Tuning a nanobody against a Sistotremastrum CENP-V/GFA protein

The target is a CENP-V/GFA domain-containing protein from Sistotremastrum.

Target sequence: MSTPAAAEPASQTYKGHCHCGKFAYEFKHPSLDEYKAMTCNCSICSRKAYVHSKFLPVDDITFTSGSREELSKYIWKNGVVHHLFCPVDGCAVGAYVAPQNAMSINLNNVEDIDIAKVDKFMNNGKDS

Starting nanobody, numbered sequentially along the chain: QVQLVESGGGLVQAGGSLRLSCTASGRTEHVQFMAWFRQAPGKERDRVSAIDDDGRIIWYHDSVKGRFTISRDNAKNTVYLQMNSLKPEDTAVYYCAASKGFGFDDDDYVNYWGQGTQVTVSS

Predicted starting complex, target first:
């Protein structure tokens, strides 16, 4: 869908957590029944197995257990991209983009959704 | 898959204003960010500003903060760059760019480029 952002589907609150539960968070997002999530075949995204949410301002993500600052990070692209993960179980939480102060959430960690039914498109990143 | 068409460039006196437009068409559902880059003669292309699809994530290069404003028209897949208080050093070809969501601090993350529009600021 090439619908402009002002005509976006109704938003709802989603909850996610790492496997061990040390990190849990909530965020508002357009309905995942109607959102086409990005996957990426580049080497790091493939290894993390991301299904990316829409990139969100960091203040739209509320941690209910732990905090974003306590996540481990792998710094990529000369400081531009921080891949955030749980230091206990290794779950990939999301990708933070420092110049924009925004991040995606790995939708595989989101409760109460059927990730197989989320529409996806693949960004071809392996040639970059 | 995504076409970007810029307009609004031209010649203007220092201290003047211009408004650039960039309209995206094609398979725009994958585009979360649109951006402006510029390239002055003999210089590398540099990021000027970026805006996300709902206008909540916005970035400006320090050299243009307070003078340039990026915005978007929610109905038209169009992004604008309002350039005020223009200086001769703003002279460049301005390129519209579109990205699926990673980084705009260099052009490595840009998925689509426009053809560019010339901005010339005379003293």
């Amino acid at each position: 869908m090439s619908t402009p952002a002002a005509a976006e589907p109704a938003s709802q609150t989603y909850k996610g957590h790492c496997h061990c539960g040390k990190f849990a968070y909530e965020f508002k997002h357009p309905s995942l029944d109607e959102y086409k999530a990005m996957t990426c075949n580049c080497s790091i995204c493939s290894r993390k197995a991301y299904v990316h949410s829409k990139f969100l301002p960091v203040d739209d993500i509320t941690f209910t257990s732990g905090s974003r600052e306590e996540l481990s990070k792998y710094i990529w692209k000369n400081g531009v991209v921080h891949h955030l993960f749980c230091p206990v179980d290794g779950c990939a939480v999301g990708a933070y983009v420092a110049p924009q102060n925004a991040m995606s959430i790995n939708l595989n960690n989101v409760e109460d959704i059927d990730i197989a039914k989320v529409d996806k498109f693949m960004n071809n990143g392996k040639d970059s | 898959q995504v076409q970007l068409v810029e307009s609004g460039g031209g010649l203007v006196q220092a201290g003047g204003s211009l408004r650039l437009s960039c309209t995206a068409s094609g398979r725009t559902e994958h585009v979360q960010f649109m951006a402006w880059f510029r390239q002055a003669p003999g210089k590398e292309r540099d990021r000027v500003s970026a805006i996300d699809d709902d206008g909540r994530i916005i970035w400006y290069h320090d050299s243009v903060k307070g003078r340039f404003t990026i915005s978007r028209d929610n109905a038209k897949n169009t992004v604008y760059l309002q350039m005020n208080s223009l200086k001769p050093e703003d002279t460049a070809v301005y390129y519209c760019a579109a990205s699926k969501g990673f980084g705009f601090d260099d052009d490595d993350y840009v998925n689509y480029w426009g053809q560019g529009t010339q901005v010339t600021v005379s003293s």

Every structure and binding outcome here is computed, not measured.

1. Q: Binder Tyr109, in the CDR3 loop, rests against target Lys77. Is Tyr109Phe a good or bad idea for binding?
A: A good idea: predicted affinity rises, and this variant becomes the current lead. Phe109 keeps that contact and adds target Val81. Shedding the hydroxyl probably suits this nonpolar neighbour.

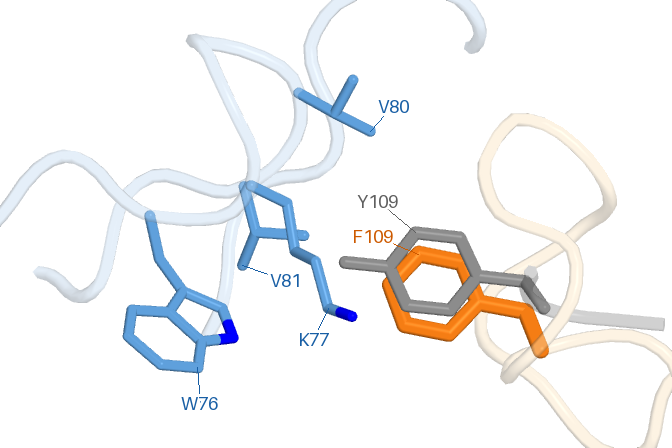
Tyr109Phe, with the old side chain gray, the new one orange, and target Trp76, Lys77, Val80 and Val81 blue. Here and below, any dashes link polar atoms that lie close in one sampled model; the text counts only contacts that most of the models share.

2. Q: Binder Arg56, in CDR2, forms a salt bridge with target Asp60. How is binding affected by Arg56Leu?
A: Very negatively, in the prediction. Leu56 only grazes target Pro57 and Asp60. Losing the charge pair is the likely cost, even though binder Asp52 gains one with target Lys54.

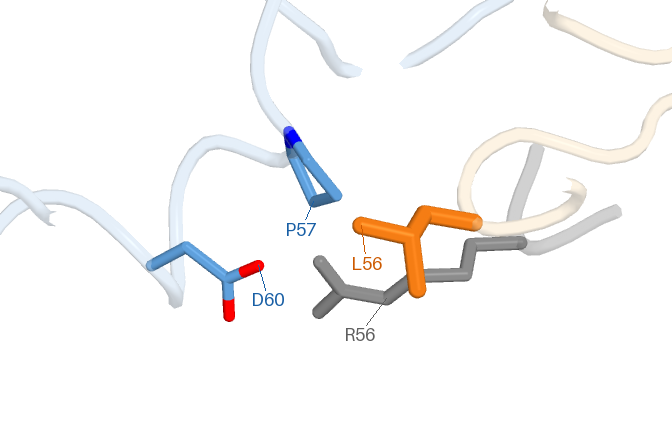
Arg56Leu beside target Pro57 and Asp60.

3. Q: Binder Gly101, in CDR3, lightly brushes target Phe55 and Gln100. Which binds more tightly, the Gly101Arg variant or the current lead?
A: The current lead is predicted to. Arg101 reaches target Met38, but the nanobody shifts and its Phe102 loses that same partner. A long side chain here may displace its neighbour.

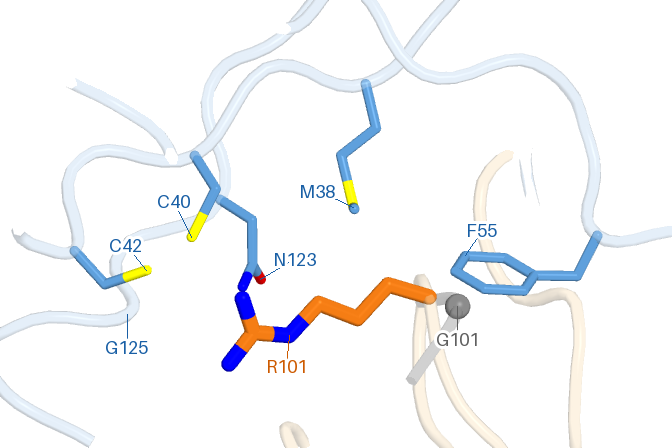
Gly101Arg with target Met38, Cys40, Phe55 and Asn123.

4. Q: Binder Gln32, in CDR1, lies against target Phe55 and hydrogen-bonds to its backbone, while binder Gly101 skims the same residue. How does Gln32Met+Gly101Met compare with the current lead?
A: Its predicted affinity falls far short. In a shifted pose, Met32 hardly reaches target Tyr35, and Met101 meets target Met38 and Asn123. Binder Phe102 again loses target Met38. Both crowding and the missing hydrogen bond could contribute.

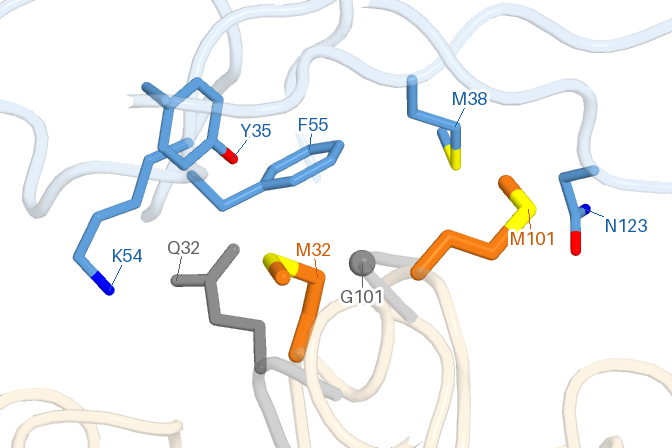
Gln32Met+Gly101Met with target Tyr35, Met38, Phe55 and Asn123.

5. Q: Binder Phe33, in CDR1, touches target Phe55 and Gln100; binder Ile57, in CDR2, touches target Pro57 and Gln100. In which direction does Phe33Trp+Ile57Asp push binding?
A: Steeply downward, by prediction. No reliable pose emerges, so contacts cannot explain it. A bulkier ring and a charge beside proline are both plausible liabilities.

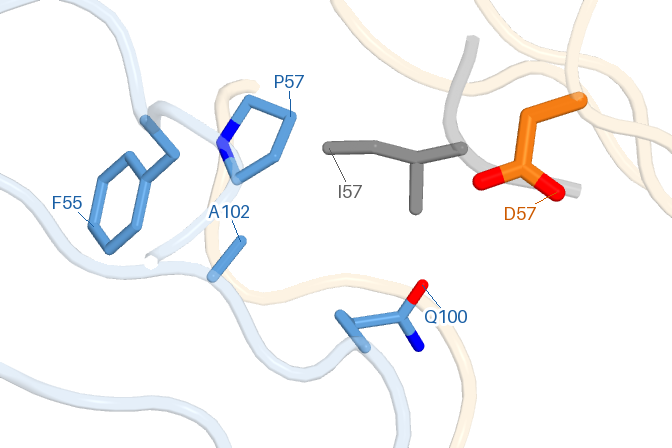
Ile57Asp with target Phe55, Pro57, Gln100 and Ala102.

6. Q: Binder His30 (CDR1) and Lys100 (CDR3) touch target Phe121, the lysine also meeting target Asn123. Binder Phe104 (CDR3) just grazes target Gln100. Does His30Asp+Lys100Ala+Phe104Asp give the target a stronger partner?
A: Yes, a stronger predicted partner, and all three swaps carry forward. Asp30 and Ala100 still touch target Phe121. With the pose shifted, Asp104 contacts target Lys77 and Val81, hydrogen-bonds to the backbone of target Val80 and Val81, and bonds through its own backbone to target Asn78. These bonds may help, but no swap is tested alone.

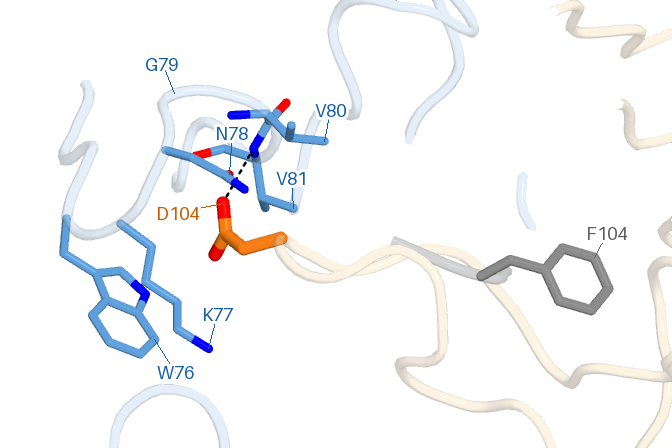
Phe104Asp with target Lys77, Asn78, Val80 and Val81, the old binder overlaid on the new pose.

7. Q: In CDR3, binder Asp105 now forms a salt bridge with target Lys77, while binder Asp106 has no lasting partner. Is Asp105Ile+Asp106Tyr a good or bad idea?
A: A good idea: computed affinity rises, making this the current lead. The pose moves again, with Ile105 against target Val97 and Pro99, and Tyr106 against target Lys77, Val80 and Val81. Binder Phe102 picks up target Met38 and His52. This valine-rich surface probably prefers nonpolar and aromatic groups to carboxylates, which are costly to take out of water.

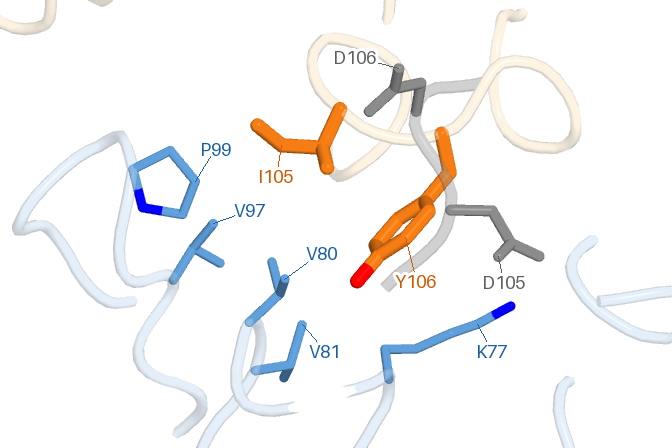
Asp105Ile+Asp106Tyr with target Lys77, Val80, Val81, Val97 and Pro99, the old binder overlaid on the new pose.

8. Q: Binder Arg56 engages target Pro57 and Asp60, and binder Phe109 now lies against target Trp76, Gly125 and Ser128. How is binding affected by Arg56Thr+Phe109Pro?
A: Predicted binding suffers badly, and no dependable pose is found. Threonine cannot form the salt bridge, while proline removes an aromatic ring and constrains the backbone, so either could be responsible.

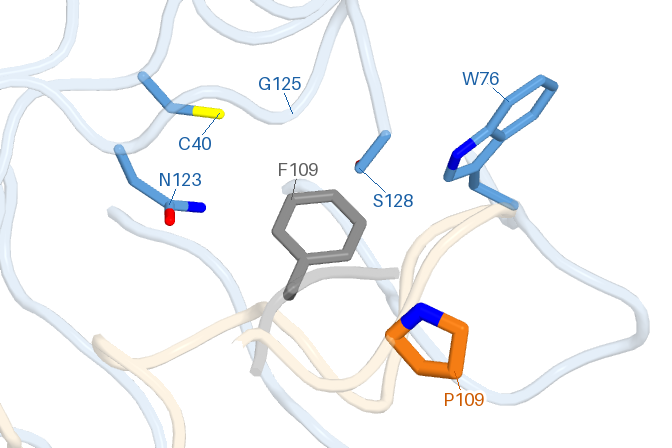
Phe109Pro with target Trp76, Gly125 and Ser128.

9. Q: Binder Asp53, in CDR2, pairs with target Lys54. Binder Ile57 touches target Phe55, Pro57, Gln100 and Ala102, and binder Ile105 touches target Val97 and Pro99. Which binds more tightly, Asp53Tyr+Ile57Leu+Ile105Val or the current lead?
A: The current lead, by a wide predicted margin. Tyr53 finds no stable partner, whereas Leu57 and Val105 keep most of the earlier packing. That suggests, without isolating it, that the lost salt bridge matters.

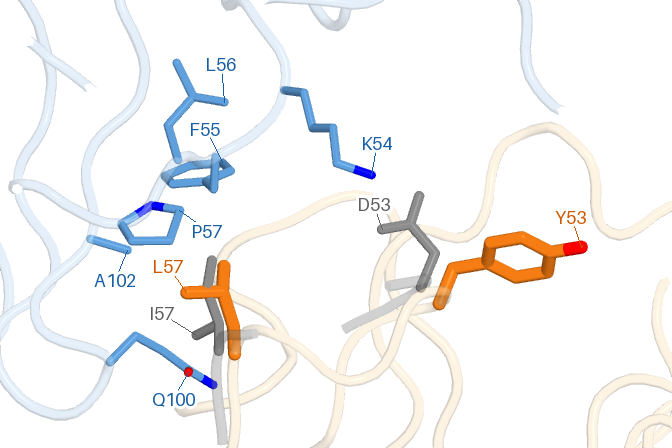
Asp53Tyr+Ile57Leu with target Lys54, Phe55, Pro57 and Ala102.

10. Q: Binder Phe102, in CDR3, nestles among target Met38, His52, Phe55, Val81 and Val97. How does the Phe102Arg variant compare with the current lead?
A: It falls far short in modelled affinity. Arg102 retains only a glancing contact with target Phe55. This largely hydrophobic pocket probably offers little to compensate for burying a charge.

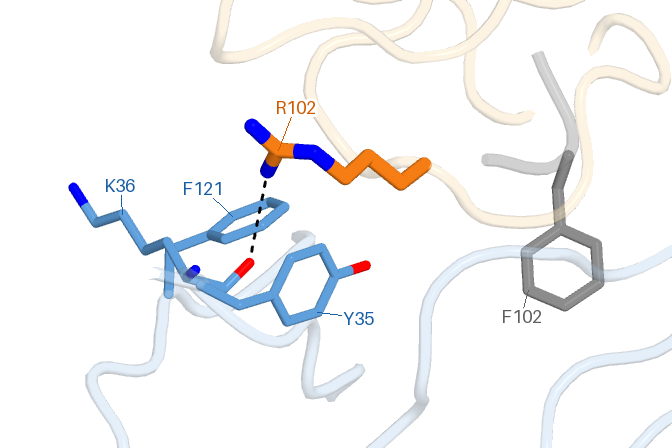
Phe102Arg with target Tyr35, Lys36 and Phe121, the old binder overlaid on the new pose.

11. Q: Binder Arg56 pairs with target Asp60, and binder Phe102 occupies that pocket. In which direction does Arg56Asn+Phe102Val push binding?
A: Sharply downward, as computed. Asn56 loses the salt bridge, and Val102 reaches only target Met38 and Phe55. Valine is nonpolar but may be too small, although its effect cannot be separated from the lost charge.

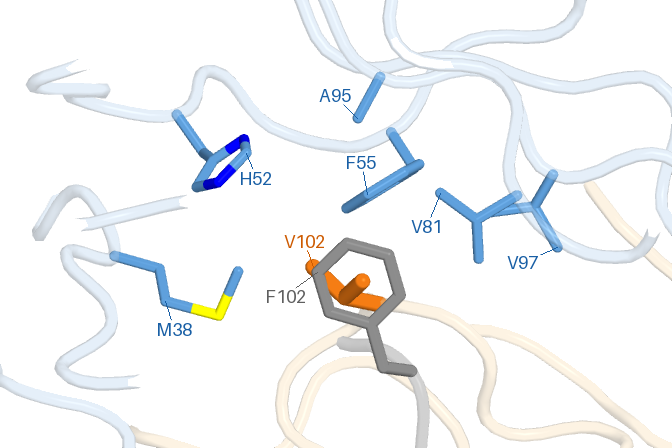
Phe102Val with target Met38, His52, Phe55, Val81 and Val97.

12. Q: Binder Asp53 pairs with target Lys54, and binder Asp108, in CDR3, touches target Ser128. Does Asp53Glu+Asp108Thr give the target a stronger partner?
A: No, a much weaker one is predicted. Yet Glu53 keeps the salt bridge, and the Thr108 backbone hydrogen-bonds to target Ser128. The contacts do not explain this loss.

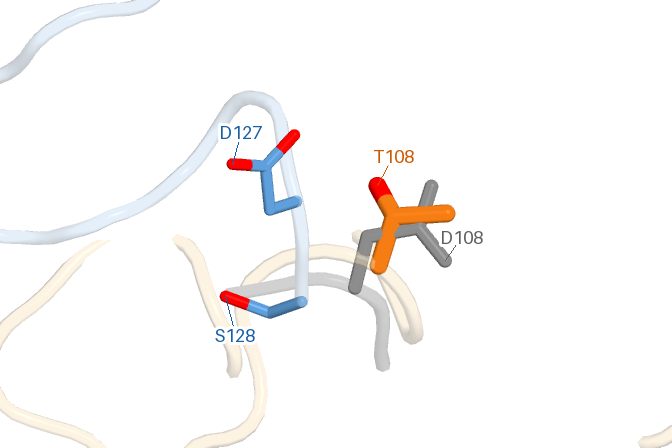
Asp108Thr beside target Asp127 and Ser128.

13. Q: Binder Phe33 leans on target Phe55 and Gln100, and binder Asp108 on target Ser128. Binder Asn111, in CDR3, hydrogen-bonds to target Asn123. Is Phe33Leu+Asp108Asn+Asn111Ser a good or bad idea?
A: A bad idea; predicted binding drops heavily. The pose shifts, Leu33 and Ser111 make only faint contact, and Asn108 holds nothing steadily. The smaller side chains at 33 and 111 may no longer span the gap.

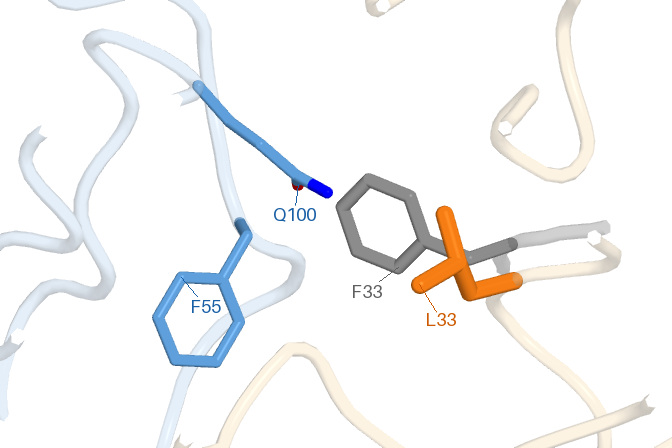
Phe33Leu beside target Phe55 and Gln100.

14. Q: Binder Asp54 and Arg56, in CDR2, pair with target Lys54 and Asp60 respectively, and binder Ile105 covers target Val97 and Pro99. How is binding affected by Asp54Glu+Arg56Trp+Ile105Tyr?
A: Very negatively, according to the prediction. Glu54 keeps its salt bridge, but Trp56 has no consistent contact. In a shifted pose, Tyr105 meets target Lys77, Asp127 and Ser128, and binder Gln32 loses its hydrogen bond. The new contacts apparently cannot replace the old anchors.

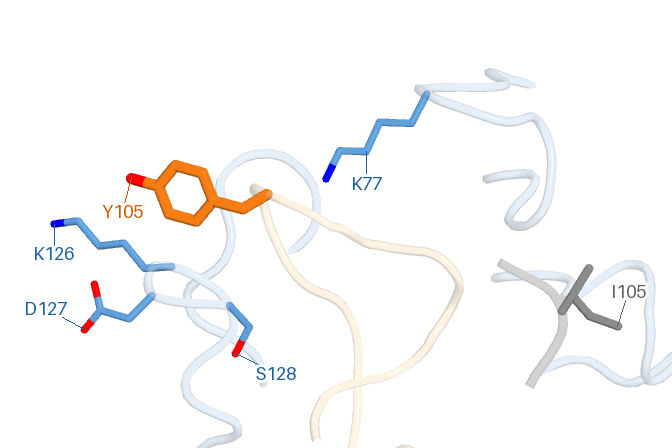
Ile105Tyr with target Lys77, Asp127 and Ser128, the old binder overlaid on the new pose.

15. Q: Binder Gln32, Phe33 and Phe102 all converge on target Phe55. Which binds more tightly, Gln32Phe+Phe33Trp+Phe102Ile or the current lead?
A: The current lead is expected to, by far. The variant cannot be placed with confidence. Reshaping so much around one target ring may spoil the fit.

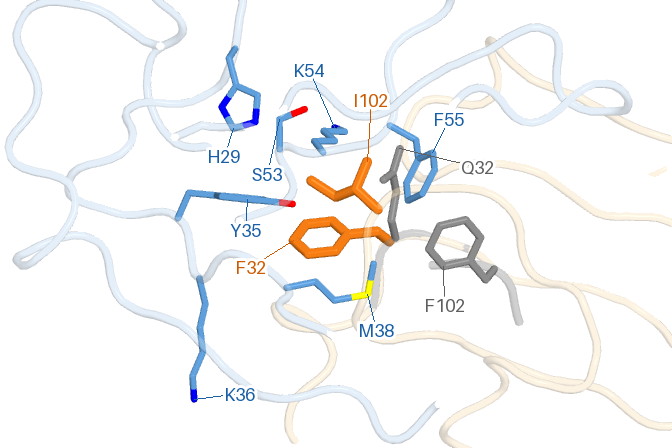
Gln32Phe+Phe102Ile with target Tyr35, Met38, Lys54 and Phe55, the variant overlaid on the earlier design's pose.

16. Q: Binder Phe33 contacts target Phe55 and Gln100, and binder Arg56 contacts target Pro57 and Asp60. How does Phe33Tyr+Arg56Ser compare with the current lead?
A: Its computed affinity is far lower, and its pose is uncertain. Replacing Arg56 was costly alone, so the added hydroxyl at 33 need not be to blame.

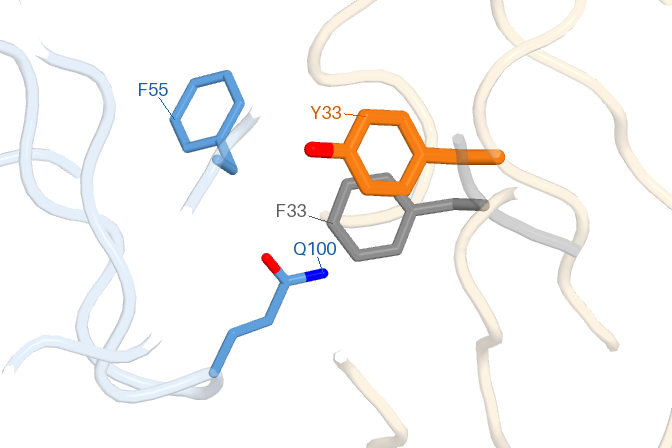
Phe33Tyr beside target Phe55 and Gln100.

17. Q: Binder Asp104 now hydrogen-bonds to target Gln100, and binder Tyr106 covers target Lys77, Val80 and Val81. In which direction does Asp104His+Tyr106Gln push binding?
A: Far downward, in the model. His104 keeps a hydrogen bond to target Gln100, while Gln106 bonds to target Lys77 but leaves the valines. A polar contact may be a poor substitute for the ring's broad packing, though either swap could contribute.

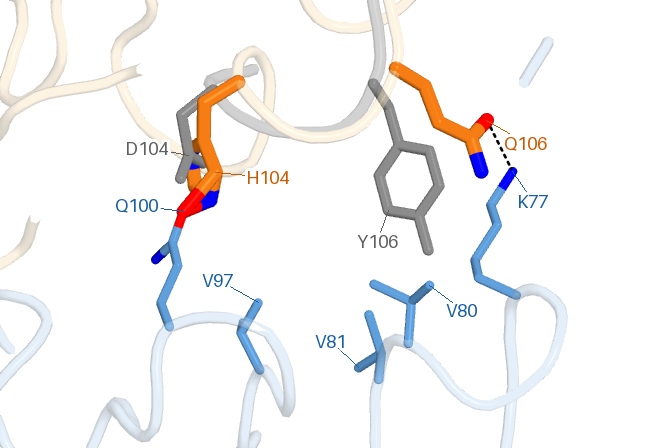
Asp104His+Tyr106Gln with target Lys77, Val80, Val81 and Gln100.

18. Q: Binder Ile57 sits among target Phe55, Pro57, Gln100 and Ala102, and binder Tyr106 against target Lys77, Val80 and Val81. Does Ile57Tyr+Tyr106Gly give the target a stronger partner?
A: No, a far weaker predicted one, without a trustworthy pose. Tyrosine may overfill one site while glycine empties the other.

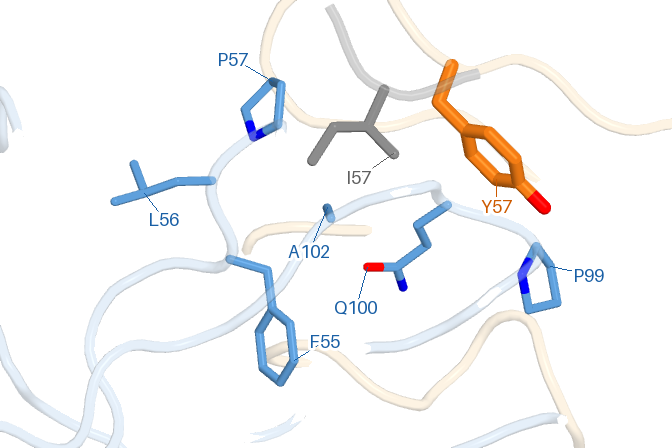
Ile57Tyr with target Phe55, Pro57, Gln100 and Ala102.

The best design overall is variant 7, carrying His30Asp+Lys100Ala+Phe104Asp+Asp105Ile+Asp106Tyr+Tyr109Phe. It is predicted to bind far better than the starting nanobody, with a confidently modelled interface.

Final sequence: QVQLVESGGGLVQAGGSLRLSCTASGRTEDVQFMAWFRQAPGKERDRVSAIDDDGRIIWYHDSVKGRFTISRDNAKNTVYLQMNSLKPEDTAVYYCAASAGFGDIYDDFVNYWGQGTQVTVSS

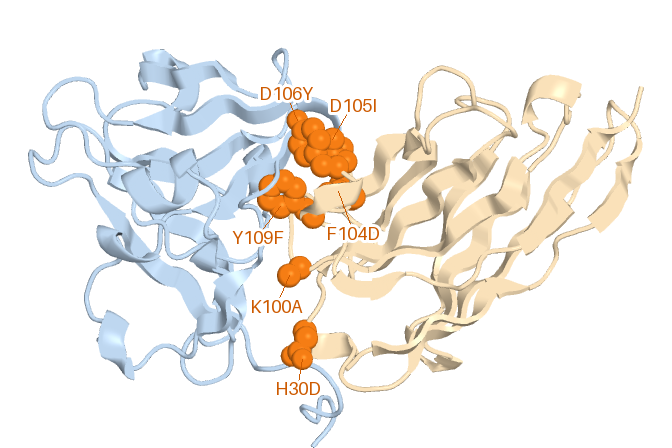
The final complex, target pale blue and binder pale orange, with side chains that differ from the start as orange spheres.

The predictions favor a CDR3 that covers the target's nonpolar surface: binder Phe102 in the pocket around target Met38 and Phe55, an aliphatic Ile105 on target Val97 and Pro99, an aromatic Tyr106 over target Val80 and Val81, and Phe109 by target Trp76. From the other loops, binder Phe33 and Ile57 add hydrophobic packing around target Phe55.

They also favor matched polar partners: a positive binder Arg56 opposite target Asp60, acidic binder Asp53 and Asp54 opposite target Lys54, and hydrogen bonds from binder Gln32, Asp104 and Asn111 to the target's Phe55 backbone, Gln100 and Asn123 respectively.

Single swaps argue most directly against removing the binder's charge at 56, putting a charge at 102, or replacing Gly101 with a long side chain. The predictions also disfavor changing binder Phe33, Asp53 or Ile57 and losing the rings at 106 and 109, but that evidence comes only from combined swaps.